Stepwise changes to a nanobody against a Sigma-70-like protein

The target is a Sigma-70-like protein from Luteibacter sp. OK325.

Target sequence: MDEQNDSPDVVWAGLLVSLDQLPTDARVAFLLSEVFDMRVEDVAVLIRRDALRCRELVEQARTHIQSVRHEQKERGGTS

Starting nanobody, numbered sequentially along the chain: QVQLQESGGGLEQAGDSLRLSCAASGLHSPSTNMGWFRQAPGKEREFVAYINSLLDVTYYTNSVKGRFTISRDNAKNTVYLQMNSLKPEDTAVYYCARARFFADPLVPEGYAYWGQGTQVTVSS

Backbone model:
């Protein structure tokens, strides 16, 4: 019928691109926190950072992902 | 521990509107990946709507497109389902759920946490 949003496949491909563009520590912190649902305190121990830095890394990742997604939607909307 | 609590269900007449809420607690990260399912008597639980607020994505099953709207209030960690133009066929127990990050959000197997459900009944 009509499309409400991009297909899940398009969205997931964009997410994978976003993850590849992140610095390794931000990517790892994000994945451990968001995919494995680890407490930031536990992630911090695992990656040998303090909890504040770990939160910053996760937020860096989230911000980047959202920025790339926003750009992806603008290109799709204009073409 | 993660807990999801639905509210807002009730008895409505065809053509009416109803808004369901799903409050999340115990999450280590924001509820960015949430869905609504429904189950009518004698039927399997079926997908209704999905939202991913990190990726700015929404998706609806065809029978509710244009009538139902899923949304999220980040400050309250709450997901809503606005149901307009209700039909008797919408009668079901409605469940909210949190999806696993890399799982298919269109099927129940993609979800790790579930609410207890709220009854919506629509009479003709």
């Amino acid at each position: 019928m009509d499309e409400q949003n991009d297909s899940p496949d398009v969205v997931w491909a964009g997410l994978l691109v976003s993850l590849d563009q992140l610095p390794t520590d931000a990517r790892v912190a994000f994945l451990l926190s968001e995919v494995f649902d680890m407490r930031v305190e536990d992630v911090a121990v695992l990656i040998r950072r303090d909890a504040l830095r770990c939160r910053e890394l996760v937020e860096q990742a989230r911000t980047h992902i959202q920025s790339v997604r926003h750009e992806q939607k603008e290109r799709g909307g204009t073409s | 521990q993660v807990q999801l609590q639905e509210s807002g269900g009730g008895l409505e007449q065809a053509g009416d509107s109803l808004r369901l809420s799903c409050a999340a607690s115990g999450l280590h990260s924001p509820s960015t990946n949430m869905g609504w399912f429904r189950q009518a008597p004698g039927k399997e639980r079926e997908f209704v709507a999905y939202i991913n607020s990190l990726l700015d994505v929404t998706y609806y099953t065809n029978s509710v497109k244009g009538r139902f709207t899923i949304s999220r209030d980040n400050a309250k960690n709450t997901v809503y389902l606005q149901m307009n133009s209700l039909k008797p066929e919408d009668t079901a127990v409605y469940y909210c759920a949190r999806a696993r990050f890399f799982a298919d959000p269109l099927v129940p197997e993609g979800y790790a946490y579930w609410g207890q459900g709220t009854q919506v009944t629509v009479s003709s």

All complexes of target and binder described here are models, and the binding outcomes drawn from them are predictions, not measurements.

Step 1. The F102G variant is predicted to bind less tightly than the starting design. Binder F102, in CDR3, rests against target W12 and V35, whereas glycine keeps no stable contact. The lost hydrophobic surface probably outweighs new contacts from CDR2 to target R69 and P8. The starting sequence remains the working design.

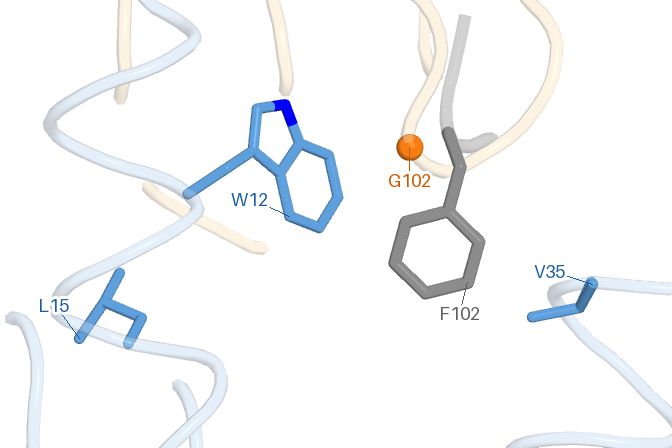
F102G near target W12, L15 and V35, with the old side chain gray, the new one orange and target residues blue. Dashes in these pictures mark polar contacts in a single prediction; some don't hold up in repeat predictions, and the text doesn't count them.

Step 2. Swapping in N52F, S53T and A99G together is expected to make a stronger binder. In CDR2, F52 meets target W12, which asparagine did not engage; T53 and CDR3 G99 have no lasting target contact. Binder S31 gains hydrogen bonds to target E34, while F101 and F102 lose target F30 and V35, respectively. Aromatic packing plausibly helps, but no swap can be credited alone. All three enter the working design.

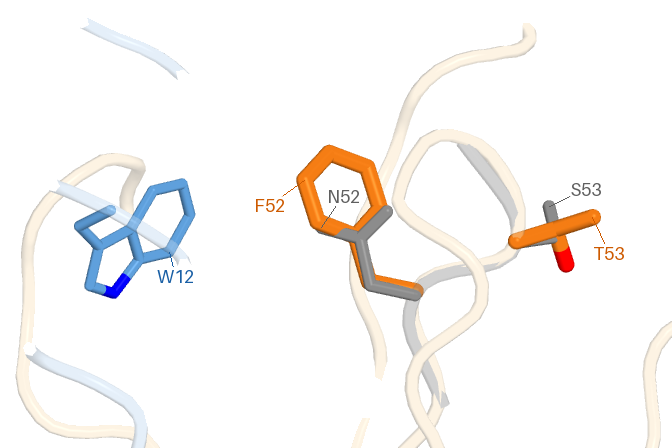
N52F and S53T, shown with target W12.

Step 3. Once L54G is made, the modeled interaction is severely undermined. CDR2 L54 nestles among target F30, R62, I65 and Q66. Glycine only grazes the last three, and binder S31 lets go of target E34. Removing leucine probably leaves a largely nonpolar recess empty, and L54 is kept.

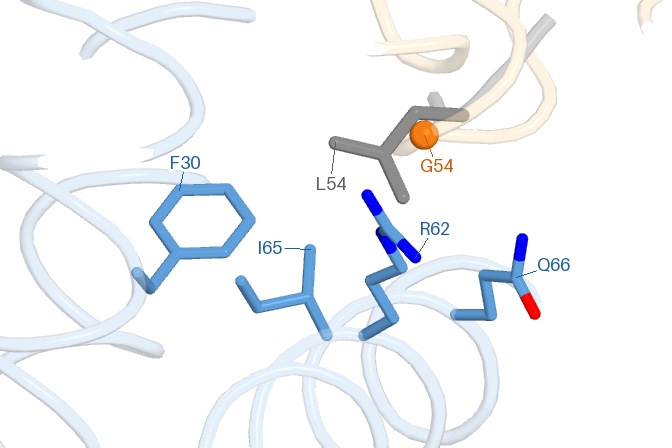
L54G among target F30, R62, I65 and Q66.

Step 4. Should the binder carry Y59N, its predicted affinity holds roughly steady. CDR2 Y59 only brushes target N5, and asparagine only brushes D6, so there seems little to lose in this background. Elsewhere, binder K65 gains a salt bridge to target E3 while CDR1 loses backbone hydrogen bonds to target D37. The swap is not adopted.

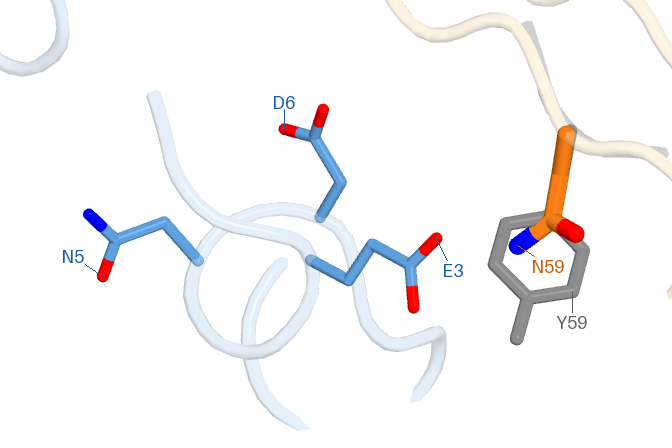
Y59N beside target E3, N5 and D6.

Step 5. Judged against the working design, G26S, L27F and F102P together greatly diminish predicted binding. In CDR1, S26 stays marginal and F27 settles against target D37. Binder F102 has been covering target W12, L15 and L16, none of which proline holds. Step 1 makes this loss the likely cause, although the swaps are not separated. All are discarded.

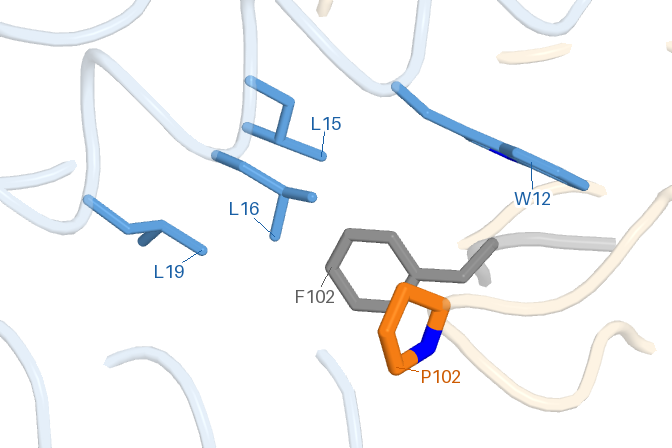
F102P near target W12, L15, L16 and L19.

Step 6. The M34F variant is predicted to bind more tightly than the working design. Neither side chain at this CDR1 position has a stable target contact. Binder Y59 gains a hydrogen bond to the backbone of target D6, L55 trades packing on target W12 for R69, and K65 releases target Q4. The effect appears indirect, perhaps through core packing that repositions the loops. M34F is carried forward.

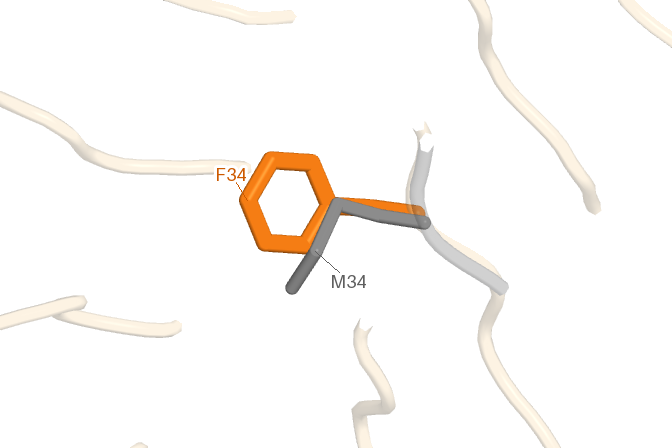
M34F, with no target residue close enough to be drawn.

Step 7. Swapping in F101D is expected to leave a far weaker binder. CDR3 F101 lies against target W12, L15, E34 and V35; aspartate retains only V35. Binder T58 and Y59 also lose their hydrogen bonds to the target. A small, negative side chain probably suits neither the hydrophobic patch nor the acidic E34 beside it. F101 stays.

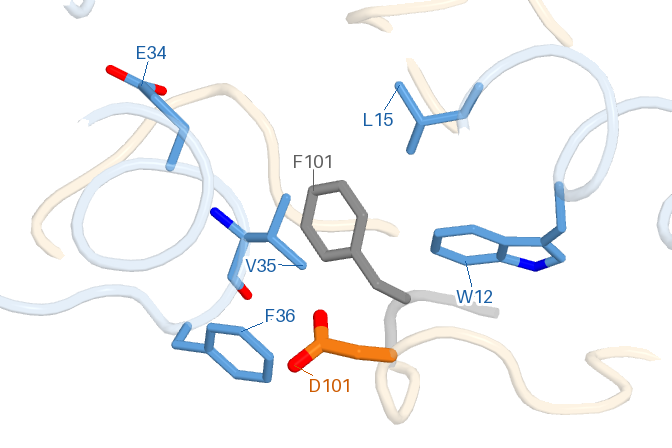
F101D with target W12, L15, E34, V35 and F36.

Step 8. Once F102G is made in the current background, the modeled interaction is greatly weakened. The binder's ring spans target W12, L15 and L16, whereas glycine scarcely reaches W12. The penalty exceeds that in step 1, perhaps because the ring now sits more fully on this hydrophobic helix face. F102 is retained.

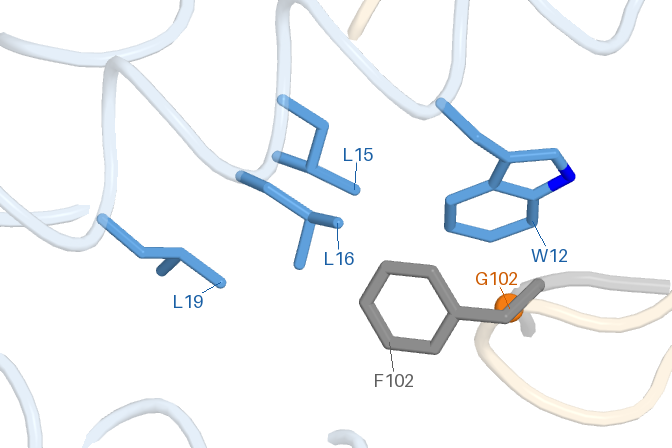
F102G beside target W12, L15, L16 and L19.

Step 9. Should the binder carry L54F, its predicted affinity falls sharply. Phenylalanine keeps leucine's target partners, F30, R62, I65 and Q66, and adds a backbone hydrogen bond to Q66, so local contacts do not explain the drop. Binder D56 and Y59 lose hydrogen bonds to target K73 and D6, suggesting that the bulkier ring displaces CDR2. Leucine stays.

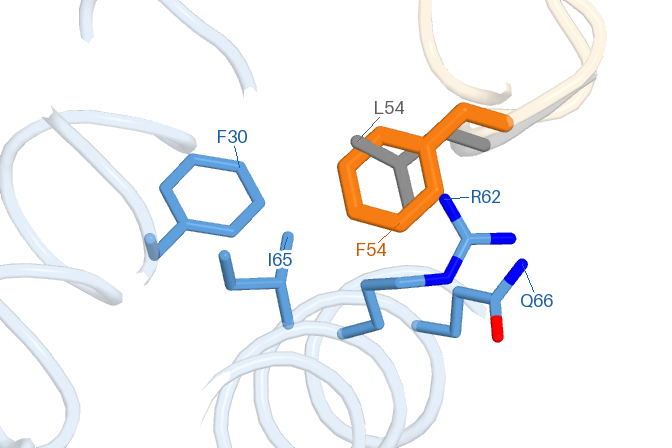
L54F among target F30, R62, I65 and Q66.

Step 10. Relative to the working design, Y59F diminishes predicted binding. Binder Y59 now leans on target N5 and P8 and hydrogen-bonds to the D6 backbone. Phenylalanine touches N5 and D6 but lacks that bond, and binder T58 loses its own to N5. The hydroxyl seems to matter now that tyrosine is engaged, unlike in step 4. The swap is rejected.

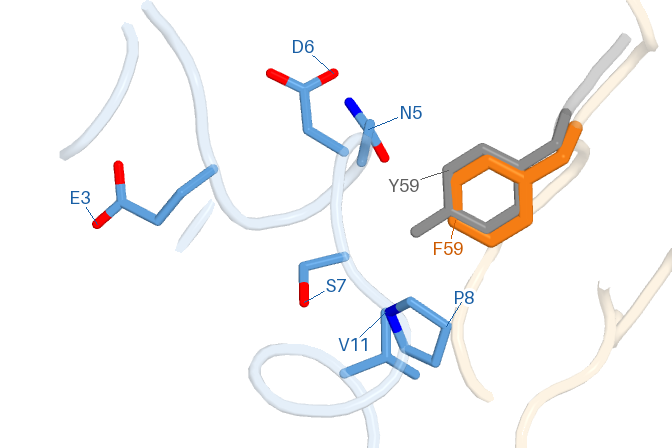
Y59F near target E3, N5, D6, S7, P8 and V11.

Step 11. The D56H variant is predicted to bind about as tightly as the working design. CDR2 D56 meets target K73 through packing, a backbone hydrogen bond and a salt bridge. Histidine gives up only the salt bridge, suggesting that the charge pair is dispensable when the other contacts persist. The working design is unchanged.

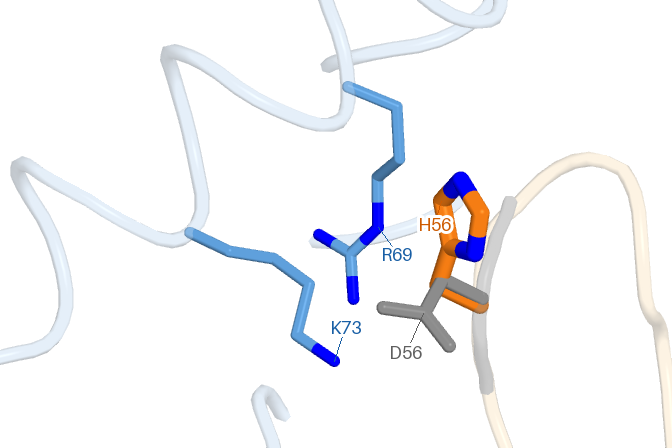
D56H with target R69 and K73.

Step 12. Swapping in D56N is expected to give a much weaker binder. Asparagine loses all stable contact with target K73, and binder L55 and Y59 lose their packing on target V11 and bond to D6, respectively. Since histidine is tolerated, lost charge alone is an unlikely cause. Detachment from K73 fits better, though why asparagine detaches is unclear. D56 remains.

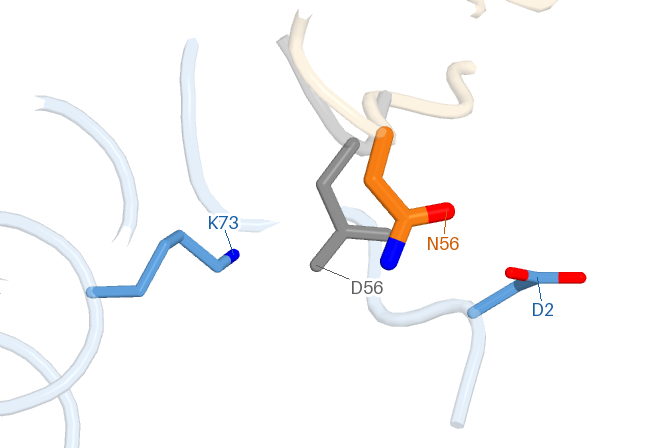
D56N with target D2 and K73.

Step 13. Once F52N, F102G and A103G are made, the modeled interaction is badly undermined. Binder F52 and F102 no longer pack around target W12, and CDR3 position 103 loses its backbone hydrogen bond to that residue. F102G alone is already very costly, so the share of the other swaps is unknown. None is kept.

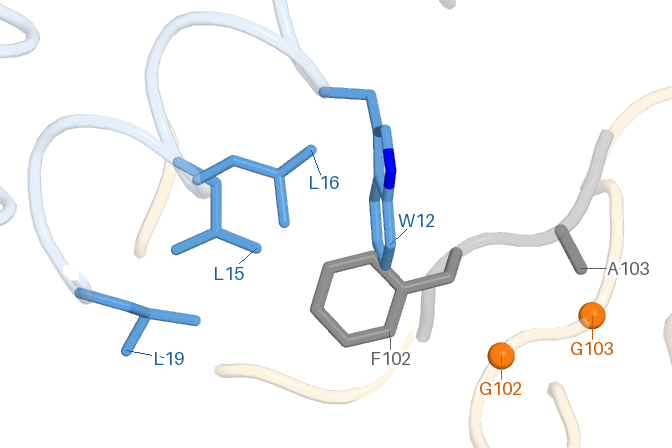
F102G and A103G near target W12, L15, L16 and L19.

Step 14. Should the binder carry Y59V, its predicted affinity falls. Valine only skims target N5, giving up tyrosine's packing on P8 and hydrogen bond to the D6 backbone. As with phenylalanine, the inability to make that bond may be responsible. Y59 is retained.

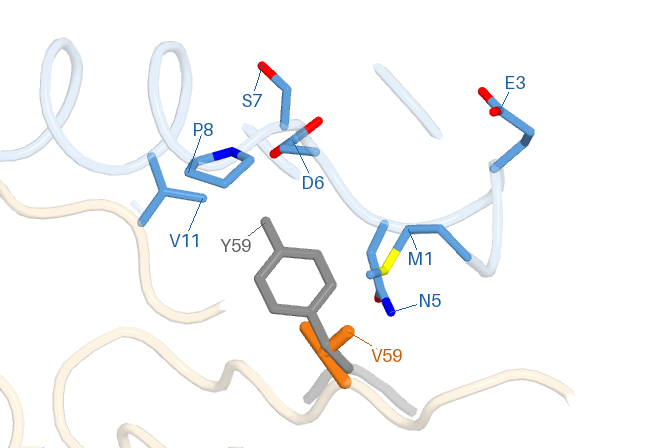
Y59V near target M1, E3, N5, D6, S7, P8 and V11.

Step 15. Judged against the working design, P30S improves predicted binding. CDR1 P30 has only glancing contact with target E34 and R62, whereas S30 hydrogen-bonds to both through its backbone. Binder L55 also regains target W12. Replacing proline frees a backbone NH and relaxes the loop, which probably suits this charged patch. P30S joins the working design.

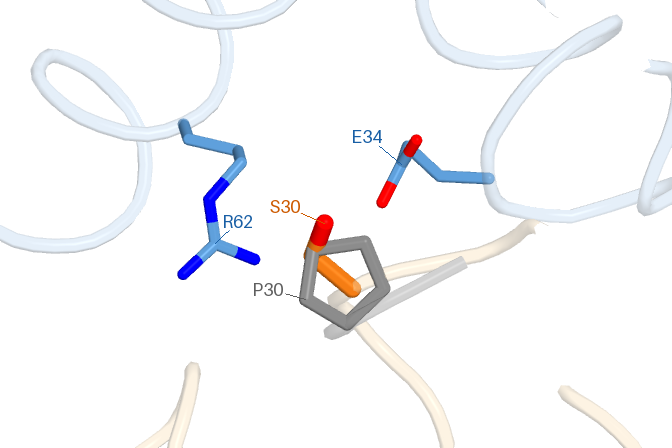
P30S with target E34 and R62.

Step 16. The T58H variant is predicted to bind about as tightly as the working design. Both residues at this CDR2 position hydrogen-bond to target N5 through the binder's backbone, which probably makes the side chain unimportant. T58 stays.

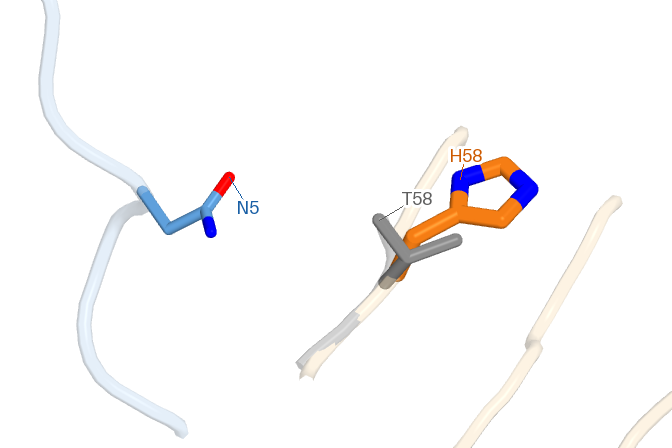
T58H beside target N5.

Step 17. Swapping in S29K is expected to leave a weaker binder. CDR1 S29 hydrogen-bonds to target E34 and, through its backbone, to D37. Lysine still touches E34 but bonds instead to the backbone of target S33 and M38, while binder H28 loses target D37 and R39. Despite the nearby acids, the long cation appears to disrupt a close-fitting network. S29 is kept.

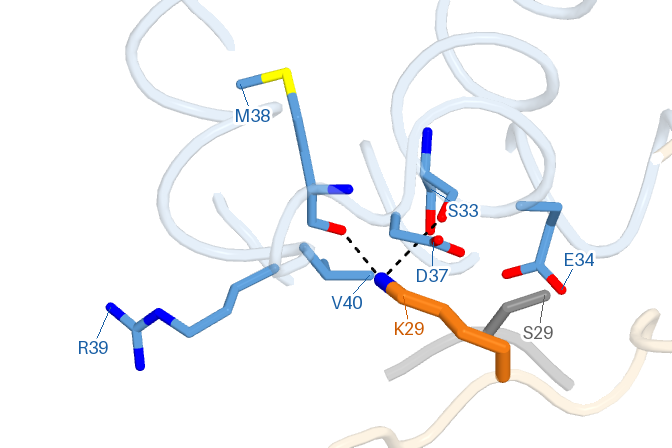
S29K with target S33, E34, D37, M38, R39 and V40.

Step 18. Once R98K is made, the modeled interaction is essentially preserved. CDR3 R98 rests against target D37, while lysine has no persistent contact, suggesting that this contact contributes little. The swap is not adopted.

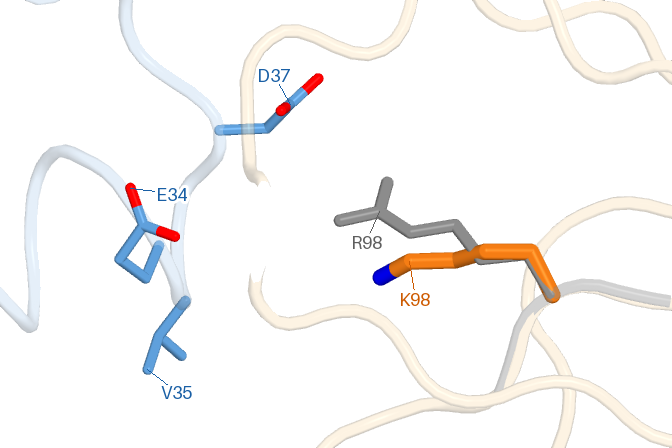
R98K near target E34, V35 and D37.

The best design is that of step 15, carrying P30S, M34F, N52F, S53T and A99G. It is predicted to bind far better than the starting nanobody, with a confidently modeled interface.

Its sequence is: QVQLQESGGGLEQAGDSLRLSCAASGLHSSSTNFGWFRQAPGKEREFVAYIFTLLDVTYYTNSVKGRFTISRDNAKNTVYLQMNSLKPEDTAVYYCARGRFFADPLVPEGYAYWGQGTQVTVSS

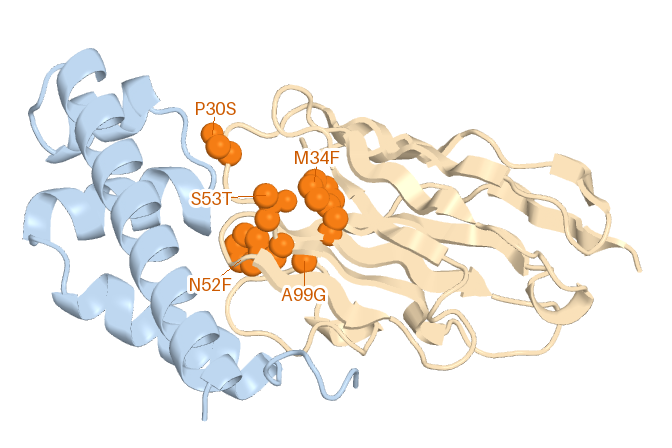
The whole final complex, with the target pale blue, the binder pale orange and side chains that differ from the start as orange spheres.

The predictions favor a binder that covers target W12, L15, L16 and V35 with aromatic rings at positions 101 and 102. F52 adds to this cluster, though its contribution is never isolated. Binder position 54 favors leucine against target F30, R62, I65 and Q66, with glycine apparently too small and phenylalanine too bulky. Away from the target, phenylalanine is preferred to methionine at binder position 34.

Around this hydrophobic center, the models favor hydrogen bonding: serines at binder positions 29 and 30 facing target E34, D37 and R62, tyrosine at 59 reaching the target D6 backbone, and aspartate or histidine at 56 holding target K73. Binder positions 58 and 98 tolerate the alternatives tried. The predictions argue against stripping the ring from 102, or placing aspartate at 101, asparagine at 56, lysine at 29 or proline at 30.